Designing a minibinder for a predicted nucleotidyltransferase

The target is a predicted nucleotidyltransferase from Chloroflexota, or possibly one domain of it.

Target sequence: MPTARELGPEGWKPYLEAARRRPRPTVAIDLEERARLLDRAREAARALKAQFGARRVWLFGSLAHAAWFDPDSDVDLAVEGLPPQDFWKAWSAVEDIIRERPVDLIDWDMASDSLRQAIEEFGIEL

Starting binder sequence: SERRDRKREEVRAVLRELVERLPGPRLASLRLAILQFIEEVGRGASDERIAEFAAFLRRQAERRGLTESERRELRRAADRILALVAQ

Here is the predicted structure of the unmutated complex.
Amino acid sequence: MPTARELGPEGWKPYLEAARRRPRPTVAIDLEERARLLDRAREAARALKAQFGARRVWLFGSLAHAAWFDPDSDVDLAVEGLPPQDFWKAWSAVEDIIRERPVDLIDWDMASDSLRQAIEEFGIEL
Amino acid sequence: SERRDRKREEVRAVLRELVERLPGPRLASLRLAILQFIEEVGRGASDERIAEFAAFLRRQAERRGLTESERRELRRAADRILALVAQ
């Protein structure tokens, strides 16, 4: 466990907030909701590949990590290999599959190097 | 026709104005989608396709995390391009 100095006041804030919260009756619901959203994301990835010819799809952001997921997490997907003129249609199709949450779709080929690196390090290829 | 060409240029102008009003890094994917659709209109997108894009913009305006100004700009642009293709 990091020392108090290593975390600093801002590093302790999420930890302290969690400790102050009464037990949330929705924690199990959050885990079930995350599992359901992961299944939807896999379904969306299959649709992107099958309907739009995408080569690779990643899930990233808070949904990719159970410790960071909350009821308000967006679904963050990155996609490689979409024809450029199909991007907004692919995004709409994904939104029809993942209706529970807003979806942010990232074109991998247009993403910054730092975003690609973060996705490769912390994301899940679907 | 000249009328159809003028209509499509007006649609493109509305969408360019929209892009200019959306902040770059945070809304990069939405800006990309709009810029790519501007190109599609230039290649002769149908009125039906333009109306579908208007619906896409209105759906995007419902996303969590947008400012009220951003929501208004998205809705306004959608309404304007719909009005242009309804003529």

All structures and binding outcomes here come from computer prediction, not from measurement.

1. Binder Phe56, in helix 3, rests against the target's Trp88 and Trp91. What follows from changing phenylalanine 56 to glutamine? Prediction: The mutation is severely damaging, and the model finds no reliable binding position. A flexible polar side chain probably cannot replace a ring against two tryptophans. The starting design stays.

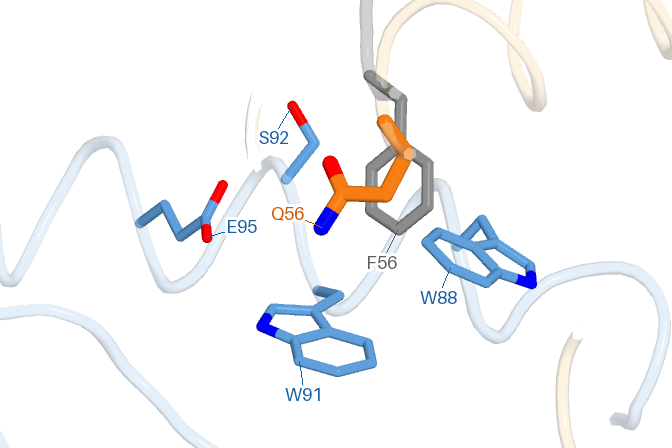
Phenylalanine 56 to glutamine near target Trp88 and Trp91, with the old side chain gray, the new one orange and target residues blue. The close-ups each come from a single predicted structure, whose polar contacts are dashed; the description keeps to bonds found in a majority of the models.

2. Binder Leu30 grazes target Trp91, Phe37 lies against Trp88, and Phe56 meets both. What about changing leucine 30 to isoleucine, phenylalanine 37 to leucine and phenylalanine 56 to tryptophan? Prediction: Binding is greatly reduced. Ile30 settles against Trp91 and Trp56 additionally reaches target Ser92, but Leu37 makes no lasting contact, and binder Leu32, Ala33 and Gln60 each lose one. The larger ring may disturb the fit, though no single mutation can be blamed.

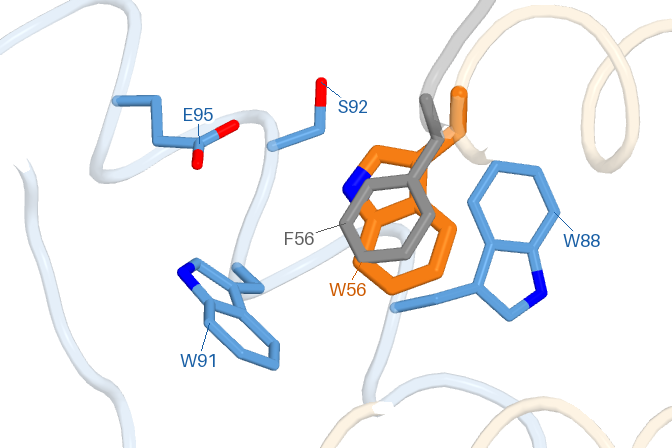
Phenylalanine 56 to tryptophan, beside target Trp88, Trp91 and Ser92.

3. Binder Arg49 and Phe53 lean on target Trp88, with Arg49 also near the like-charged Lys89, while Arg63 brushes target Trp91 and residues 102 to 104. How does the design fare on changing arginine 49 to phenylalanine, phenylalanine 53 to isoleucine and arginine 63 to methionine? Prediction: It is far inferior by the score, with no dependable complex. Lost packing at Trp88 may outweigh any relief from charge repulsion, but the three effects cannot be separated.

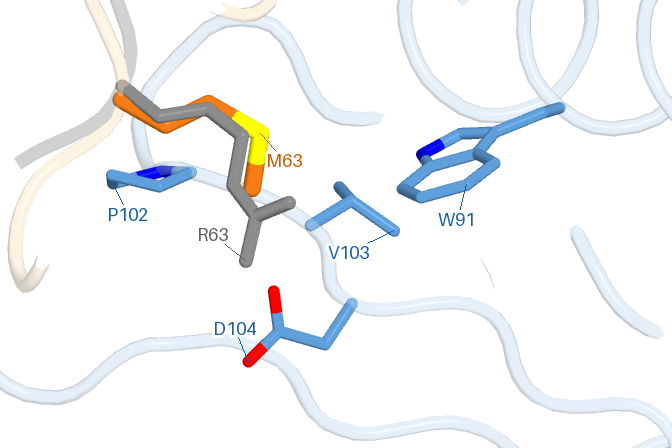
Arginine 63 to methionine, beside target Trp91, Pro102, Val103 and Asp104.

4. Binder Leu30, in helix 2, only skims target Trp91. What is the effect of changing leucine 30 to glycine? Prediction: The mutation impairs binding. Gly30 still skims Trp91, and although a few contacts form elsewhere, binder Leu32 leaves target Met110. Glycine may loosen the helix or its internal packing.

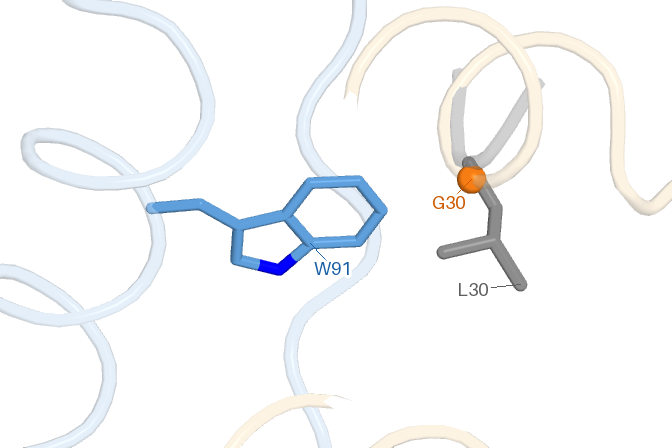
Leucine 30 to glycine, beside target Trp91.

5. Binder Gln60, in helix 3, lies against target Trp91 and hydrogen bonds to Glu95. What comes of changing glutamine 60 to tyrosine? Prediction: Binding is reduced. Tyr60 keeps the Trp91 contact but not the hydrogen bond, and binder Arg64 loses its salt bridge to target Asp74. A rigid ring seems less able to serve both Trp91 and Glu95.

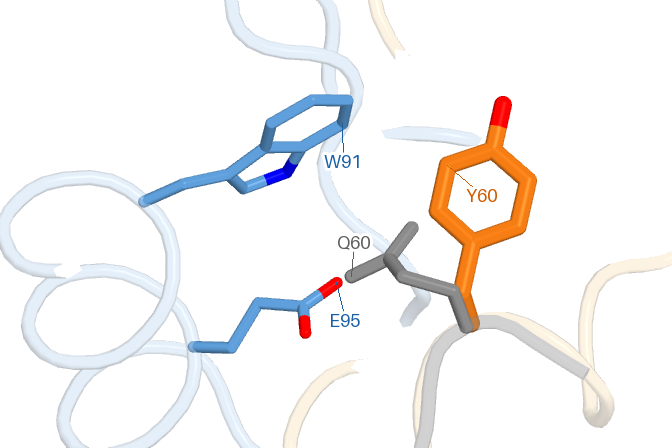
Glutamine 60 to tyrosine, beside target Trp91 and Glu95.

6. Binder Gln36, in helix 2, touches target Pro84. How does changing glutamine 36 to isoleucine turn out? Prediction: The mutation is tolerated, with binding essentially unchanged. Ile36 meets target Pro84, Gln85 and Phe87, but the extra packing apparently adds little. The starting design remains the best design so far.

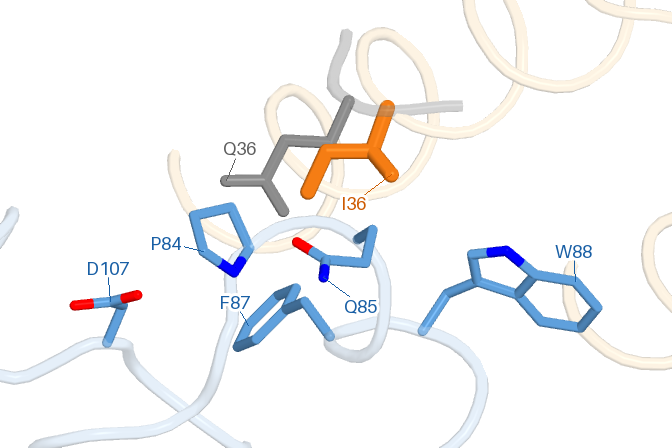
Glutamine 36 to isoleucine, beside target Pro84, Gln85 and Phe87.

7. Binder Gln60 spans target Trp91 and Glu95. What happens on changing glutamine 60 to aspartate? Prediction: The mutation is damaging. Asp60 hardly reaches Trp91 and forms no bond to Glu95. It is probably too short for the tryptophan, and its negative charge is likely unwelcome near the glutamate.

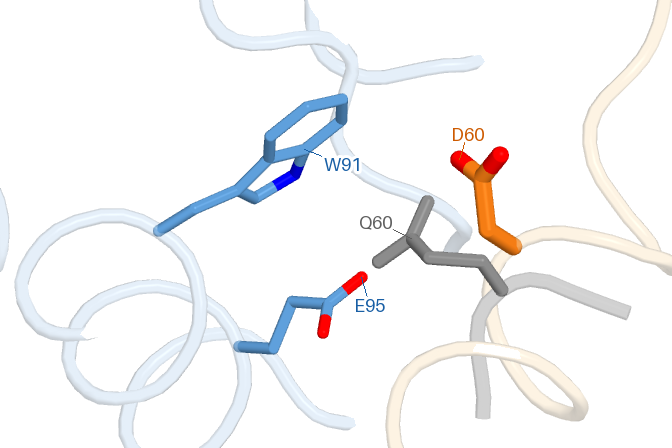
Glutamine 60 to aspartate, beside target Trp91 and Glu95.

8. Binder Gln36 touches target Pro84, Glu39 has no regular partner, and Gln60 contacts Trp91 and Glu95. What results from changing glutamine 36 to glycine, glutamate 39 to isoleucine and glutamine 60 to arginine? Prediction: The combination is advantageous and becomes the best design so far. Arg60 lies against Trp91 and forms a salt bridge with Glu95, while binder Arg63 pairs with target Asp74. Gly36 makes only glancing contact, and Ile39 nothing steady. Arginine's length and charge plausibly suit this site, but the gain belongs to the three mutations together.

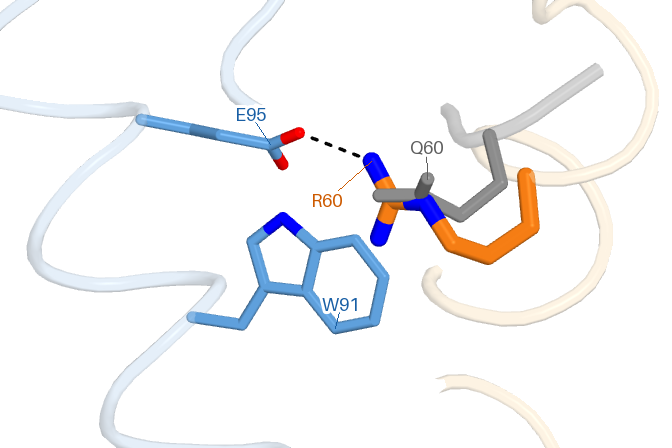
Glutamine 60 to arginine, beside target Trp91 and Glu95.

9. Binder Asp5, in helix 1, has no lasting contact with the target. What does changing aspartate 5 to glutamate do? Prediction: Binding is improved, and the mutation is kept. Glu5 also stays clear of the target. Elsewhere, binder Arg63 trades target Asp74 for Glu95, and binder Arg59 loses its salt bridge to Glu95. These shifts do not explain the gain, though glutamate's greater preference for helices might.

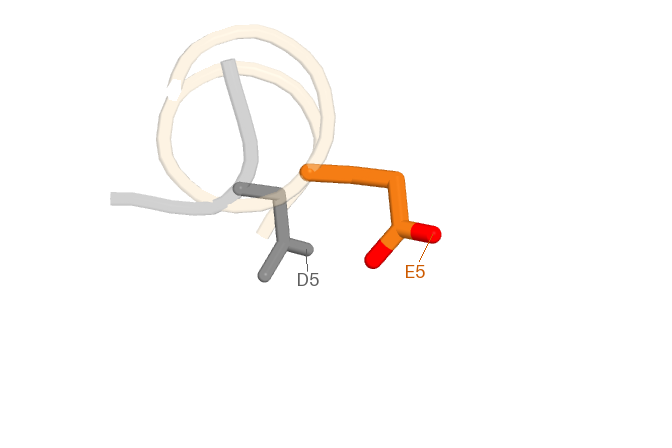
Aspartate 5 to glutamate, with no target residue close enough to draw.

10. Binder Phe37, in helix 2, presses on target Trp88. What is the result of changing phenylalanine 37 to histidine? Prediction: This design is superior by the score and becomes the best design so far. His37 only grazes Trp88, but binder Glu40 now packs against it, and both Ile39 and Glu40 reach target Gln85. The smaller, polar ring may let this part of the helix settle closer.

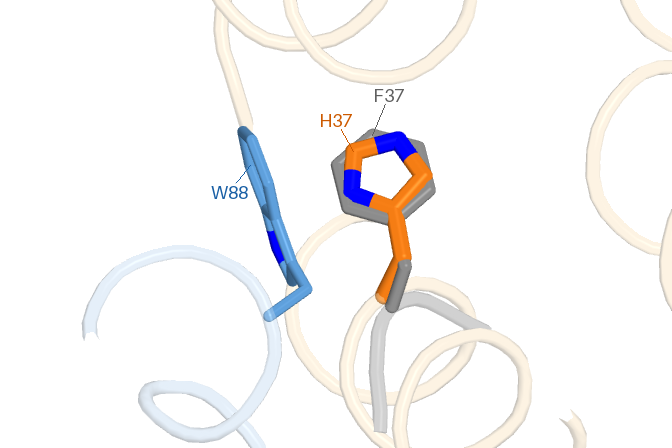
Phenylalanine 37 to histidine, beside target Trp88.

11. Binder Glu40, in helix 2, touches target Gln85 and Trp88, hydrogen bonds to Trp88 and forms a salt bridge with Lys89. How does the design respond to changing glutamate 40 to proline? Prediction: Binding is sharply reduced. The binder shifts on the target and Pro40 holds no steady contact, a loss that new salt bridges elsewhere do not offset. Proline cannot make glutamate's bonds and probably distorts the helix.

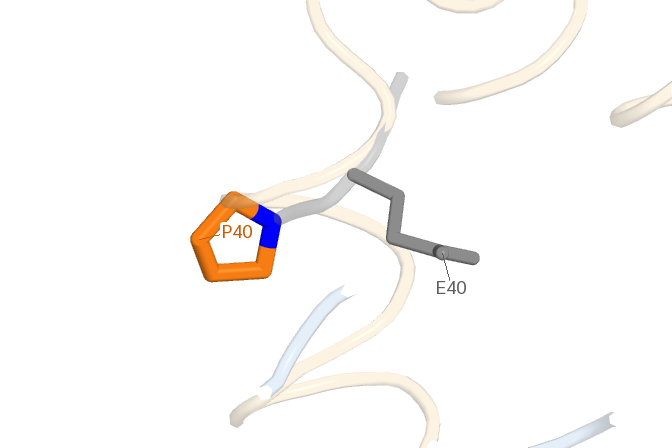
Glutamate 40 to proline, with the earlier binder overlaid on the variant's pose and no target residue close enough to draw.

12. Binder Ser29, in helix 2, sits against target Phe87 and Trp91 and hydrogen bonds to the backbone of Leu105. What follows from changing serine 29 to asparagine? Prediction: Binding is about unchanged, and the best design so far keeps serine. Asn29 preserves these interactions, although binder Arg26 parts from target Glu6. Another small polar side chain can apparently do the same job.

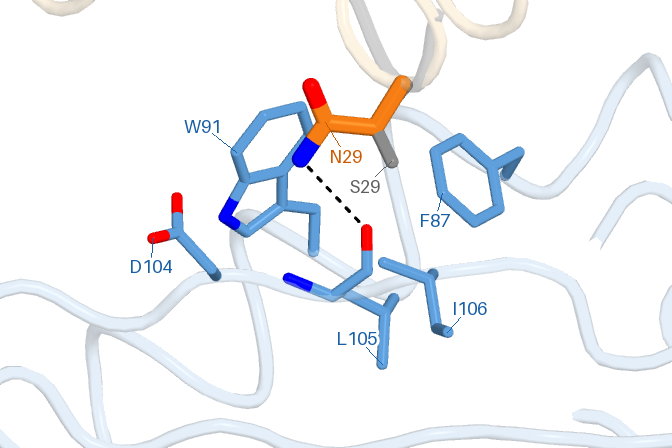
Serine 29 to asparagine, beside target Phe87, Trp91 and Leu105.

13. Binder Arg26, in a loop, touches target Glu6, Leu32 meets Phe87 and Asp107, and Phe53 rests on Trp88. What about changing arginine 26 to histidine, leucine 32 to isoleucine and phenylalanine 53 to isoleucine? Prediction: The set is highly damaging, leaving no trustworthy binding arrangement. It shares Ile53 with design 3, which casts suspicion on that mutation without isolating it.

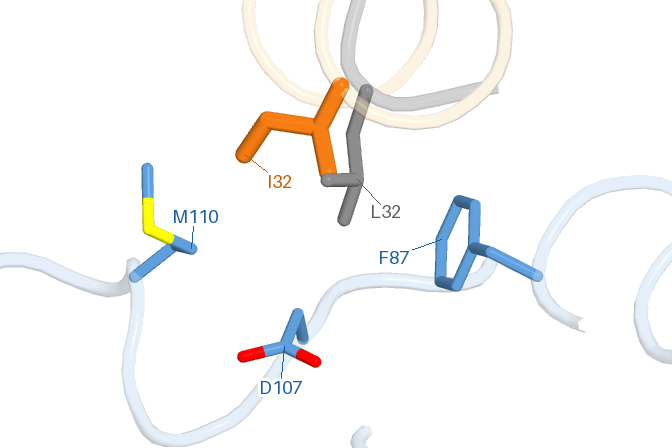
Leucine 32 to isoleucine near target Phe87, Asp107 and Met110, with the variant overlaid on the earlier design's pose.

14. Binder Ser29 touches target Phe87 and Trp91 while bonding to the Leu105 backbone. What comes of changing serine 29 to valine? Prediction: The mutation strongly impairs binding, and the model cannot place the binder with confidence. Valine's side chain cannot hydrogen bond, and its branch next to the backbone may crowd the site.

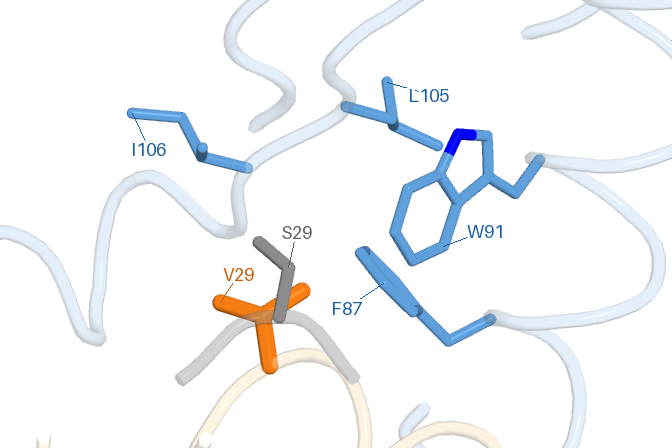
Serine 29 to valine, beside target Phe87, Trp91 and Leu105.

15. Binder Phe53, in helix 3, lies against target Trp88. What happens on changing phenylalanine 53 to glutamine? Prediction: The design is far inferior by the score, and no reliable complex emerges. Made alone, this mutation suggests that the ring matters, either for covering Trp88 or for supporting the binder's own fold.

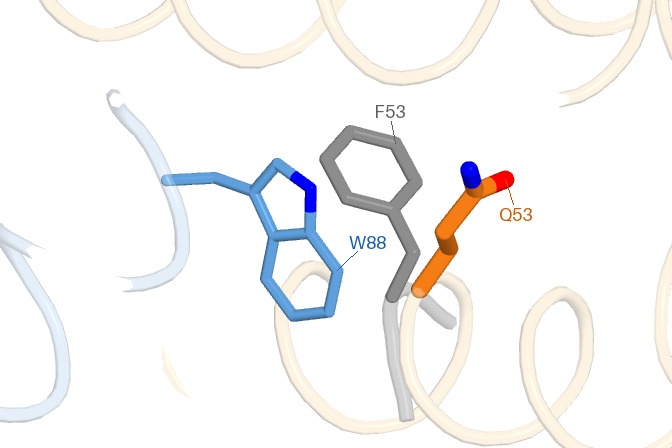
Phenylalanine 53 to glutamine, beside target Trp88.

16. Binder His37 lightly touches target Trp88. What is the effect of changing histidine 37 to leucine? Prediction: Binding is greatly reduced. Leu37 does pack against Trp88, but binder Glu40 loses target Gln85 and binder Arg26 loses target Glu6. Since phenylalanine also trails histidine, hydrophobic contact here may come at the expense of the wider fit.

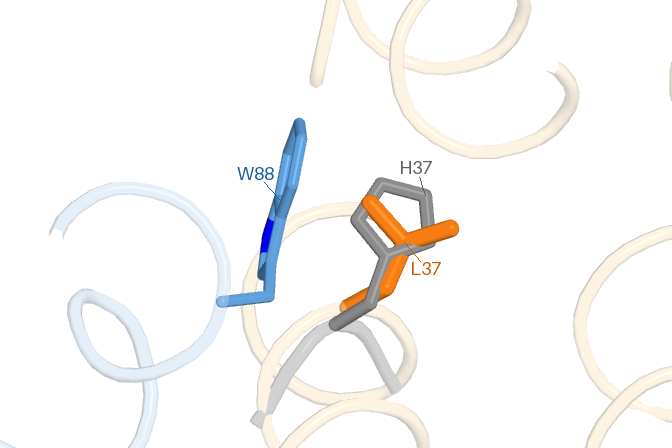
Histidine 37 to leucine, beside target Trp88.

17. Binder Ser29 offers its hydroxyl to the backbone of target Leu105, next to Phe87 and Trp91. How does changing serine 29 to threonine turn out? Prediction: The mutation is severely damaging. Thr29 still touches both rings, but the hydrogen bond disappears. Threonine branches like valine, and its extra methyl group probably keeps the hydroxyl out of position.

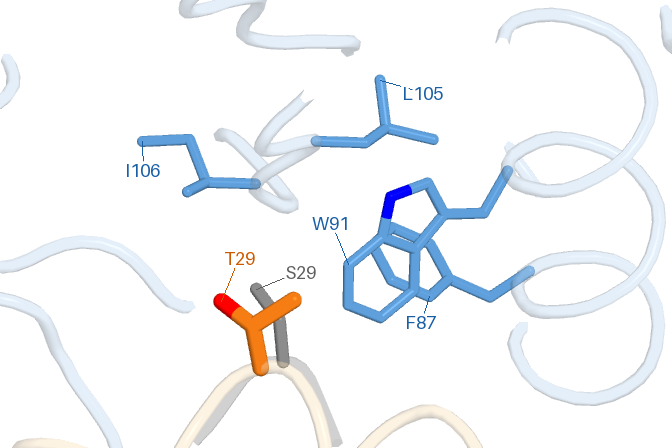
Serine 29 to threonine, beside target Phe87, Trp91 and Leu105.

The best design overall is design 10, which is far superior to the start by the score and has a confidently predicted interface. It carries aspartate 5 to glutamate, glutamine 36 to glycine, phenylalanine 37 to histidine, glutamate 39 to isoleucine and glutamine 60 to arginine.

Final binder sequence: SERRERKREEVRAVLRELVERLPGPRLASLRLAILGHIIEVGRGASDERIAEFAAFLRRRAERRGLTESERRELRRAADRILALVAQ

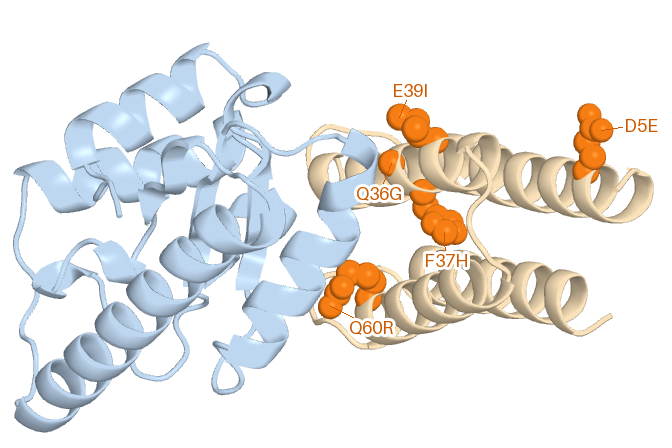
The whole final complex, with the target pale blue, the binder pale orange and side chains that differ from the start as orange spheres.

What do the predictions favor against this target? They favor covering its aromatic patch of Phe87, Trp88 and Trp91 with binder helices 2 and 3. Phenylalanine is preferred at binder positions 53 and 56, with Leu32 and Ala33 packing nearby. Position 29 calls for serine or asparagine, which can bond to the target's Leu105 backbone. Histidine does best of the residues tried at position 37, and binder Glu40 supplies bonds to target Trp88 and Lys89. Along the acidic edge, the favored design pairs binder Arg60, Arg63 and Arg64 with target Glu95, Asp104 and Asp74.

The predictions disfavor glutamine at binder positions 53 and 56, valine or threonine at 29, glycine at 30, leucine at 37, proline at 40, and aspartate or tyrosine at 60. Added hydrophobic contact alone, as at positions 36 and 37, brings no predicted gain.